# Designing a minibinder against an IraD/Gp25-like protein

The target is an IraD/Gp25-like domain-containing protein from Asticcacaulis.

Target sequence: MTGMNRNTGAPISGIDQIIQDIGDVLTTPRGSRVMRRDYGSDLPDLVGRPQNRETAMLLVAASAGAITRWIRKVRVLRCQPTFSADGRGTLTLDVLPLGIVNAQPVNLTIPF

Starting binder sequence: DEEISEEIFDEMEDVLIEFAQSIKEDDGASISEYIKKLKKKLSKLPKSPEGLRLVNAIIKYLKR

Here is the predicted structure of the unmutated complex.
Amino acid sequence: MTGMNRNTGAPISGIDQIIQDIGDVLTTPRGSRVMRRDYGSDLPDLVGRPQNRETAMLLVAASAGAITRWIRKVRVLRCQPTFSADGRGTLTLDVLPLGIVNAQPVNLTIPF
Amino acid sequence: DEEISEEIFDEMEDVLIEFAQSIKEDDGASISEYIKKLKKKLSKLPKSPEGLRLVNAIIKYLKR
């Protein structure tokens, strides 16, 4: 599993690594990596759907599923899509780093 | 246009997250238990053709 910044090769902290990995898996369309056809998420495929609660459920399923398959260092606590009036979407995540005593949930947002 | 109430959505979000975590543990008994819970919660969705398509899509994305 990667513990380094992808662009610099420098080590990153466990939290920053988790944030980077989550963003990478969610924004990588499944099937876009030739050597890793399963890697990524269906999140990019859902962006064009009507912005309603049905699509929100699909976004939750796709995002939580992808994170749990690929980012083993976290537990997803909350996954909430929000649509803004201008048609932009944001996925708000609360994740708990695993293997850290008294870890605090990490909140992050992913535009989609 | 209120096929999915906010309360149903919140309950489903919790179930979806729990199911995703059970896959991570690679526990066959837990996965079967969460699939049963998921199907029970999904029965609260409208039984219209749109609701049935949503149920199938949810299951598809969770199992991928």

None of these binders has been made or tested; all structures and binding effects are computed predictions.

## E to Q at position 6

Changing E to Q at position 6 in the binder is expected to leave affinity for the target about the same. E6, in helix 1, forms a salt bridge with target R53. Glutamine has a similar size but no charge, and it lies against R53 and hydrogen bonds to it. Either this contact makes up for the salt bridge, or the bridge contributes little. The starting design remains the current lead.

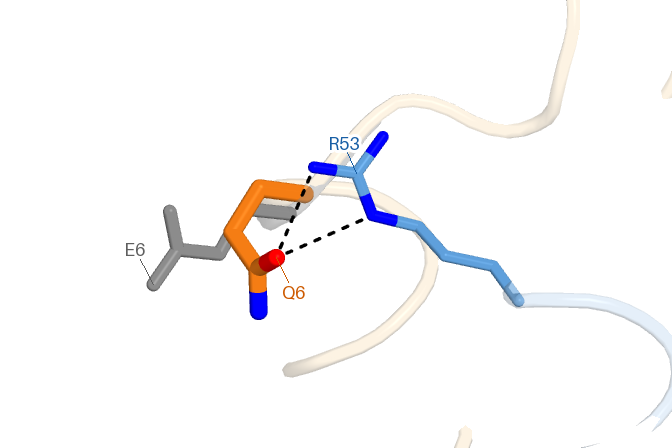
E to Q at binder position 6, with the old side chain in gray, the new one in orange and target R53 in blue. These views use one predicted model apiece and draw its polar contacts as dashes; the text goes by what most predictions agree on, which may be fewer bonds.

## E to K at position 6

The mutant with E to K at position 6, built from the current lead, is predicted to bind neither more strongly nor more weakly. Reversing the charge removes the salt bridge to target R53, and K6 finds no lasting partner, although binder E13 gains a contact with target C79. This suggests that the starting design can do without the bridge. The substitution is not kept.

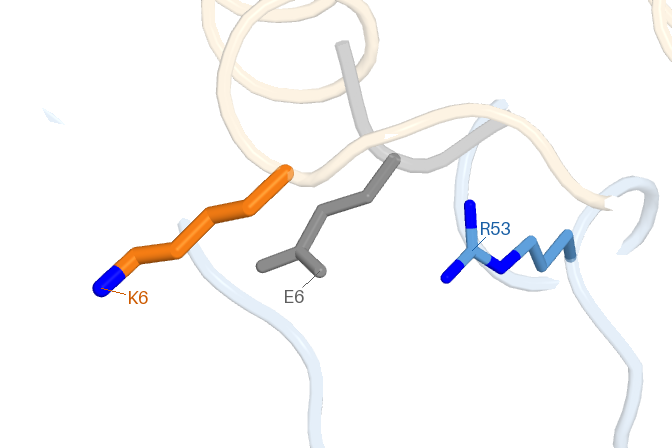
E to K at binder position 6, shown with target R53.

## E to M at position 13

Set against the current lead, the mutant with E to M at position 13 comes out far ahead in predicted affinity. E13, in helix 1, hydrogen bonds to the backbone of target C79. M13 instead nestles against target M57, V60 and P81. Nearby, binder I17 gains contacts with target V60 and C79, and binder Q21 with target V76, while binder L16 loses target V60 and binder K24 stops resting against target R72.

The likely lesson is that this patch suits a flexible hydrophobic side chain. Burying a carboxylate means stripping away its water, a cost that a hydrogen bond may not repay. This mutant becomes the current lead.

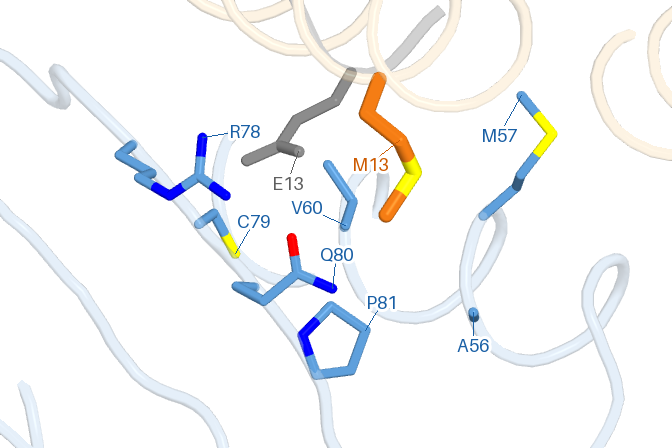
E to M at binder position 13, among target residues including M57, V60, C79 and P81.

## I to M at position 4

Our model estimates that I to M at position 4 makes no real difference to binding. This loop residue hydrogen bonds to target R53 through its own backbone, both before and after the substitution. Such a bond needs no particular side chain, which may explain the tolerance in this design. The current lead keeps I4.

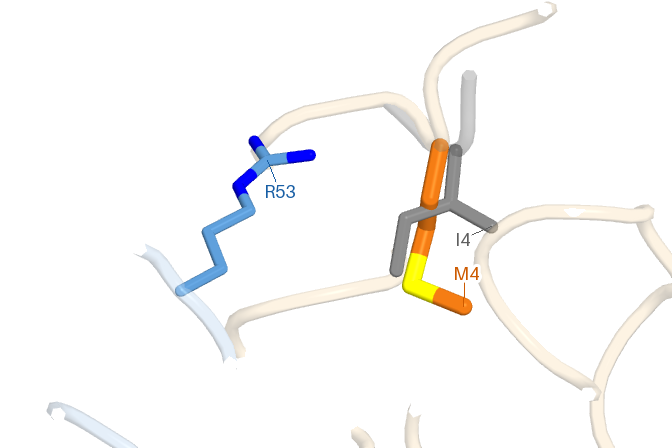
I to M at binder position 4, shown with target R53.

## L to Y at position 16

In summary, L to Y at position 16 is a predicted setback. L16, in helix 1, touches target M57. Tyrosine instead meets target A61 and A64 and hydrogen bonds to the A61 backbone. Meanwhile, binder M13 loses target P81, and binder E25 loses its contact and salt bridge with target R69. The large ring may disturb the fit of the helix by more than its hydrogen bond is worth. L16 stays.

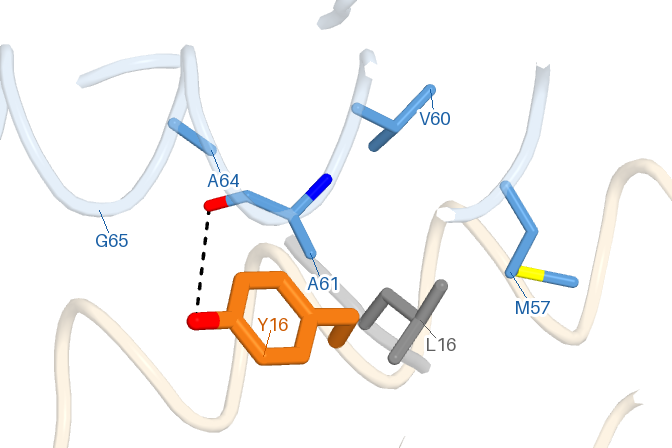
L to Y at binder position 16, with target M57, V60, A61, A64 and G65.

## A to K at position 57

With A to K at position 57, modelled binding deteriorates sharply relative to the current lead. A57, in helix 3, touches target E54, and lysine keeps that contact while adding a salt bridge. Binder L16 and K24 also gain contacts with target V60 and T68, respectively. However, salt bridges disappear between binder E25 and target R69, and between binder E50 and target R53.

These losses may contribute, though they do not clearly account for so large a drop. An attractive charge pair need not improve the interface as a whole. A57 stays.

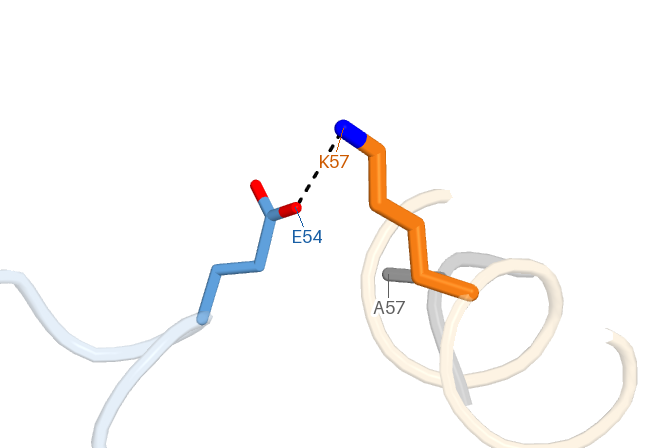
A to K at binder position 57, shown with target E54.

## Y to L at position 61

Changing Y to L at position 61 in the binder is expected to raise affinity for the target. Y61, in helix 3, lies against target D42, L58 and A62 and hydrogen bonds to D42. Leucine gives up that bond, keeps those neighbors and also reaches target A61. Binder I4, F9 and L16 gain contacts with target M57, A56 and V60, respectively. Binder I17 loses target R78, and binder E25 loses its pairing with target R69.

A plausible reading is that the smaller side chain lets the binder settle more snugly on the target's nonpolar helical surface. This mutant, carrying M13 and L61, becomes the current lead.

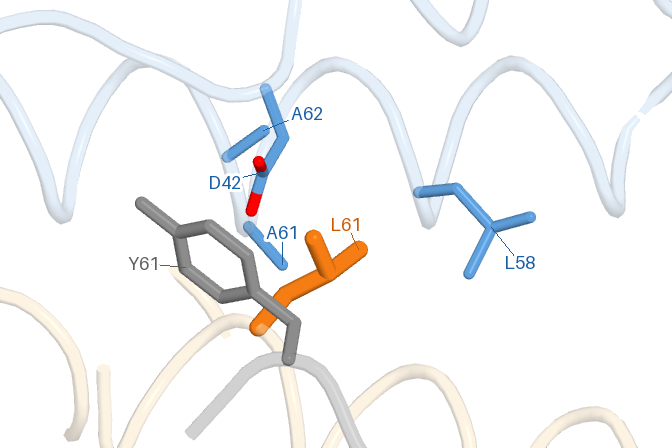
Y to L at binder position 61, with the old binder laid onto the new pose beside target D42, L58, A61 and A62.

## R to Q at position 64

Built from the current lead, the mutant with R to Q at position 64 is predicted to be the stronger binder. R64, the binder's last residue, forms a salt bridge with target D42 and a hydrogen bond from its backbone to target R69, but it also sits near the positive charge of target R30. Glutamine gives up those bonds, stays against R30 and hydrogen bonds to both R30 and D42.

A neutral amide can both donate and accept hydrogen bonds, so it probably satisfies this site of mixed charge without the repulsion. Q64 joins M13 and L61 in the current lead.

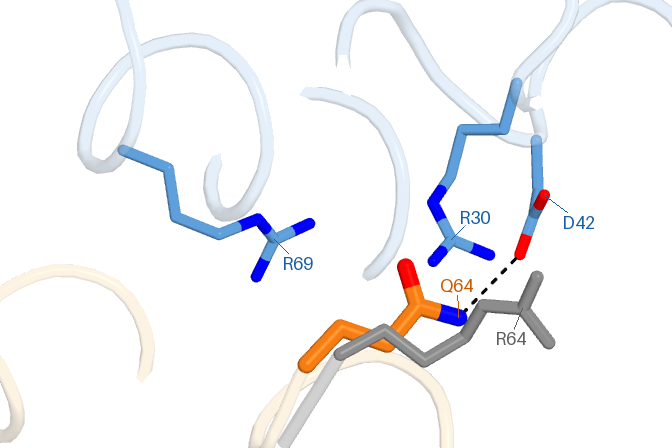
R to Q at binder position 64, with target R30, D42 and R69.

## I to M at position 4, alongside L61 and Q64

Set against the current lead, the mutant with I to M at position 4 comes out far behind in computed affinity. Binder I4 now touches target M57 as well as making its backbone hydrogen bond to target R53. Methionine does both too, so the contacts do not explain the loss. Perhaps shape matters more once this side chain meets M57. A substitution that is neutral in one design can be costly in a close relative. I4 stays.

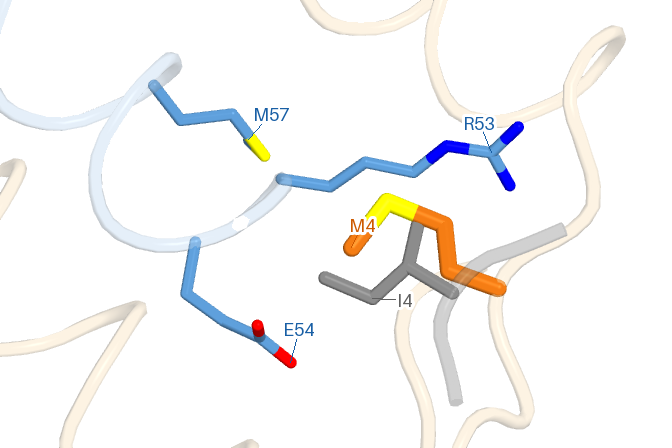
I to M at binder position 4, with target R53, E54 and M57.

## I to V at position 58

Our model estimates that I to V at position 58 greatly diminishes binding. I58, in helix 3, rests against target M57. Valine is only a methylene group smaller, yet the mutant cannot be placed reliably on the target, so its contacts are unknown. The full length of isoleucine may be needed to reach M57 or to support the binder's own fold. I58 stays.

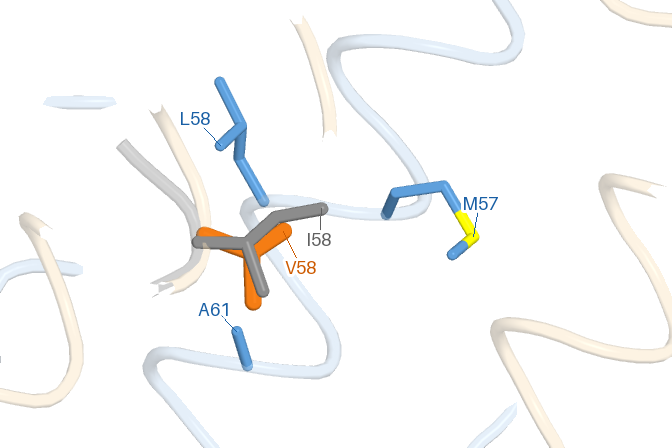
I to V at binder position 58, with target M57, L58 and A61.

## L to Q at position 62

The predicted verdict on L to Q at position 62 is a major setback. L62, in helix 3, covers target A61, whose methyl group offers an amide no hydrogen bonding partner. That mismatch is a reasonable guess at the cause, but the mutant's position on the target is too uncertain to confirm it. L62 stays.

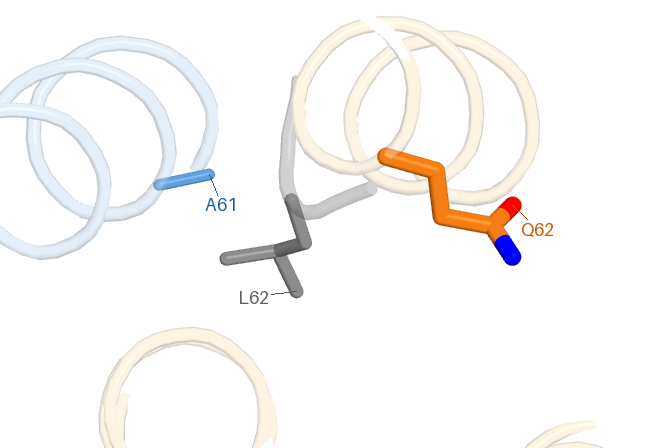
L to Q at binder position 62, with the mutant laid onto the earlier design's pose beside target A61.

## A to L at position 20

With A to L at position 20, predicted binding deteriorates steeply relative to the current lead. Both side chains touch target A64 from helix 1. With leucine, binder Q21, K24 and L62 gain interactions with target L77, R75 and R69, respectively, while binder I4, F9 and M13 lose contacts with target M57, A56 and P81. The pattern suggests a wedge, in which extra bulk at a close approach tilts the early part of the helix away from the target. A20 stays.

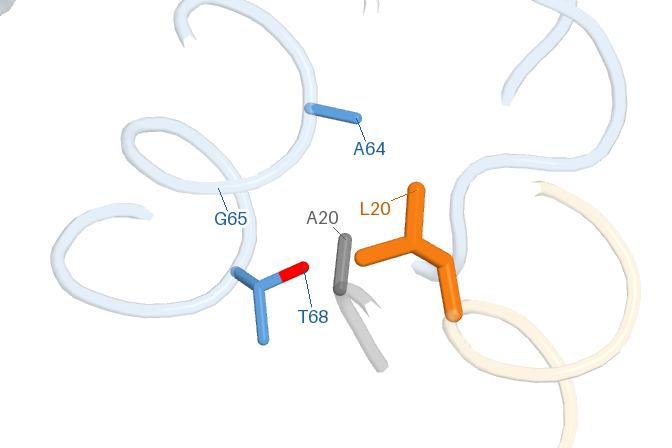
A to L at binder position 20, with target A64, G65 and T68.

## K to D at position 24

Changing K to D at position 24 in the binder is expected to lower affinity for the target substantially. K24, in helix 1, lies along target T68 and R72, despite sharing a positive charge with R72. Aspartate still touches T68 and forms a salt bridge with R72, but it no longer lies along that arginine, and binder Q21 stops resting on target V76.

The long aliphatic stem of lysine may matter more than its charge, and aspartate is also a poorer helix former. Nearby like charges are not always worth fixing. K24 stays.

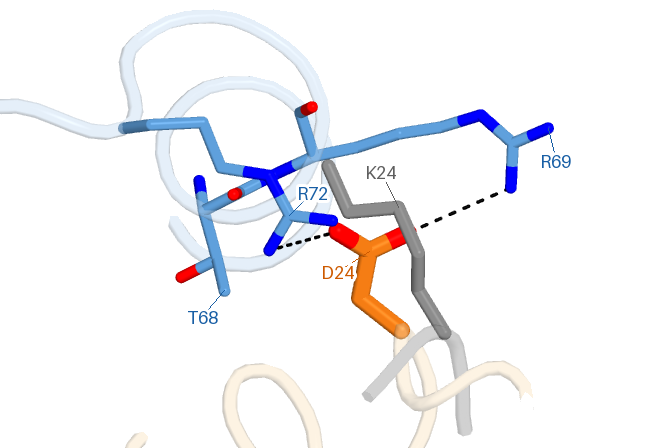
K to D at binder position 24, with the old binder laid onto the new pose beside target T68, R69 and R72.

## L to A at position 45

The mutant with L to A at position 45, built from the current lead, is predicted to be much the weaker binder. L45 reaches target M57 from a loop, whereas alanine makes no persistent contact with the target. New hydrogen bonds from the backbones of binder L62 and Q64 to target R69 apparently do not compensate. Shortening the side chain probably opens a gap in the hydrophobic cover around M57. L45 stays.

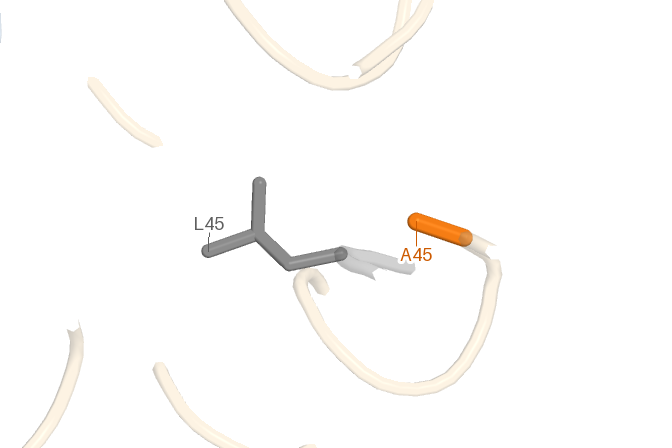
L to A at binder position 45, with the old binder laid onto the new pose and no target residue near enough to draw.

## Q to E at position 21

The modelled affinity of the mutant with Q to E at position 21 comes out behind that of the current lead. Q21, in helix 1, hydrogen bonds to target T68 and the backbone of target V76, and lies against target R75 and V76. Glutamate keeps the backbone bond and touches T68 and R75, but loses the T68 hydrogen bond and the close fit against V76. Binder A20 and K24 gain hydrogen bonds nearby.

Unlike an amide, a carboxylate cannot donate a hydrogen bond and is costly to bury, which may explain the decline even beside an arginine. Q21 stays.

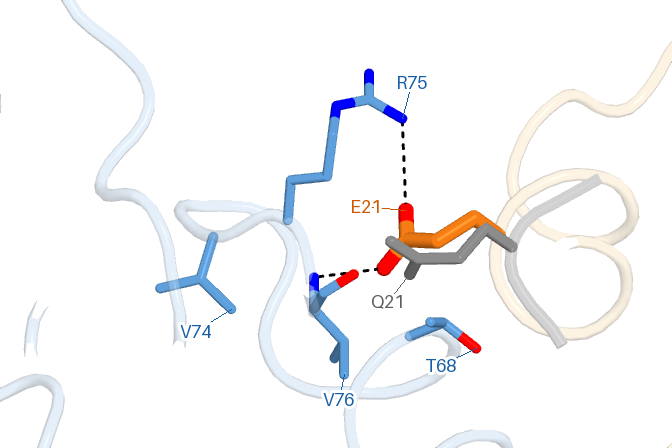
Q to E at binder position 21, with target T68, V74, R75 and V76.

## L to Y at position 62

Our model estimates that L to Y at position 62 severely diminishes binding. Tyrosine keeps leucine's contact with target A61 and adds a hydrogen bond to its backbone, and binder L16 also reaches A61. However, binder Q64 loses its hydrogen bond to target D42, and binder Q21 no longer rests on target V76. Taken with the glutamine result, this suggests that position 62 needs a nonpolar side chain of moderate size. L62 stays.

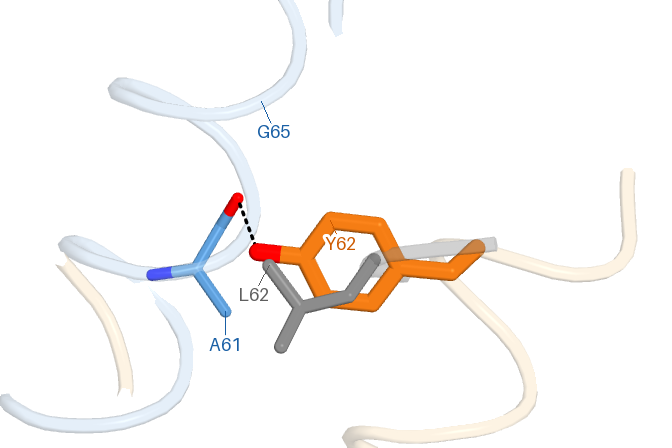
L to Y at binder position 62, with target A61 and G65.

## L to F at position 61

In short, L to F at position 61 is a large predicted setback. Phenylalanine keeps contact with target D42, L58 and A62 and reaches target L46, but loses target A61. Binder I4 and L45 leave target M57, while binder L54 shifts from target L58 to M57. Binder E50 gains a salt bridge with target R53, and binder A57 a contact with target E54.

Both aromatic residues tried here fare worse than leucine, which points to the bulk of the ring as the likely problem. L61 stays.

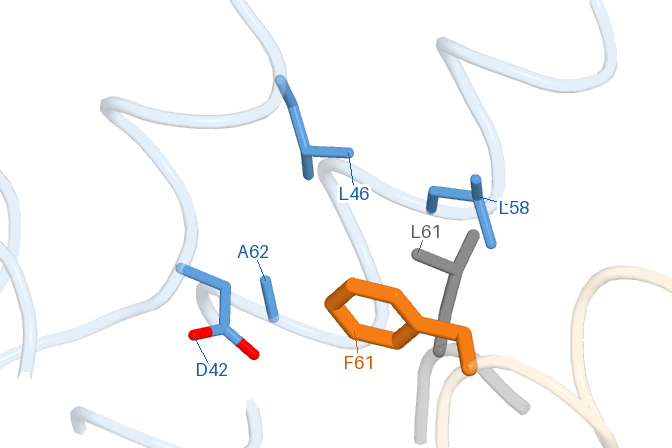
L to F at binder position 61, with the old binder laid onto the new pose beside target D42, L46, L58 and A62.

## E to R at position 6

With E to R at position 6, computed binding deteriorates greatly relative to the current lead. E6 only grazes target R53 in this design, whereas arginine lies against it and brings like charges together. The backbone of binder Q64 also gains a hydrogen bond to target R69.

Repulsion is a plausible cause, since lysine, which is tolerated here in the starting design, does not stay in contact with R53. The designs differ elsewhere, however, so the comparison is imperfect. E6 stays.

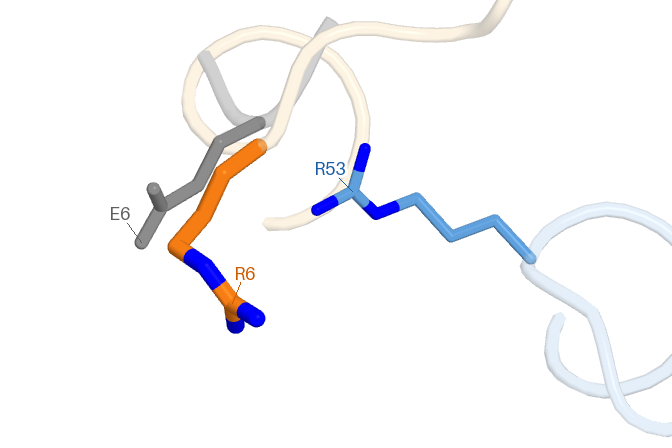
E to R at binder position 6, shown with target R53.

## L to I at position 16

Changing L to I at position 16 in the binder is expected to lower affinity for the target sharply. Isoleucine keeps leucine's contacts with target M57 and V60 and adds target A61, while binder K24 gains hydrogen bonds to the backbones of target R72 and V74. These contacts do not explain the drop. Isoleucine branches closer to the backbone, which may suit this helical site less well. L16 stays.

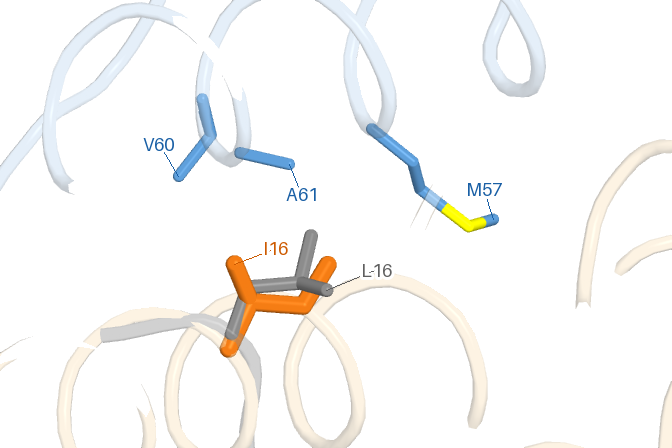
L to I at binder position 16, with target M57, V60 and A61.

## The final design

The best design combines E to M at position 13, Y to L at position 61 and R to Q at position 64. It is predicted to bind far better than the starting design, and its interface is modelled with confidence.

Final binder sequence: DEEISEEIFDEMMDVLIEFAQSIKEDDGASISEYIKKLKKKLSKLPKSPEGLRLVNAIIKLLKQ

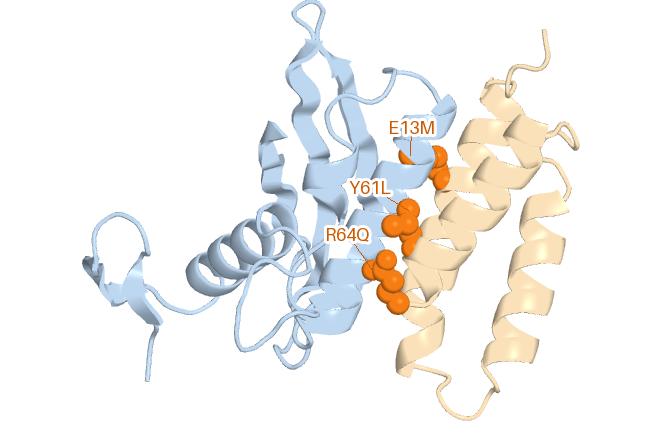
The whole final complex, with the target in pale blue, the binder in pale orange and the side chains that differ from the start as orange spheres.

## What this target wants from a binder

The predictions favor a closely fitted hydrophobic face over the target helix that carries M57, V60 and A61. Binder I4, F9, M12, M13, L16, L45 and I58 gather around target M57, and methionine at position 13, which also reaches target V60 and P81, gives the largest predicted gain. Among the residues tried, leucine is preferred at binder positions 16, 45, 61 and 62, isoleucine at 4 and 58, and a small alanine at 20 and 57.

At the polar edges, the predictions favor neutral amides: binder Q21 beside target T68 and V76, and binder Q64 beside target R30 and D42. Binder position 24 does better with a long lysine than with a short aspartate.

The changes to avoid, on these predictions, are aromatic rings at binder positions 16, 61 and 62, isoleucine at 16, extra bulk at 20, shorter side chains at 45 and 58, a polar residue at 62, and arginine at 6. New salt bridges from positions 24 and 57 both accompany large predicted losses, so the predictions favor preserving the shape of the nonpolar face over adding charge pairs.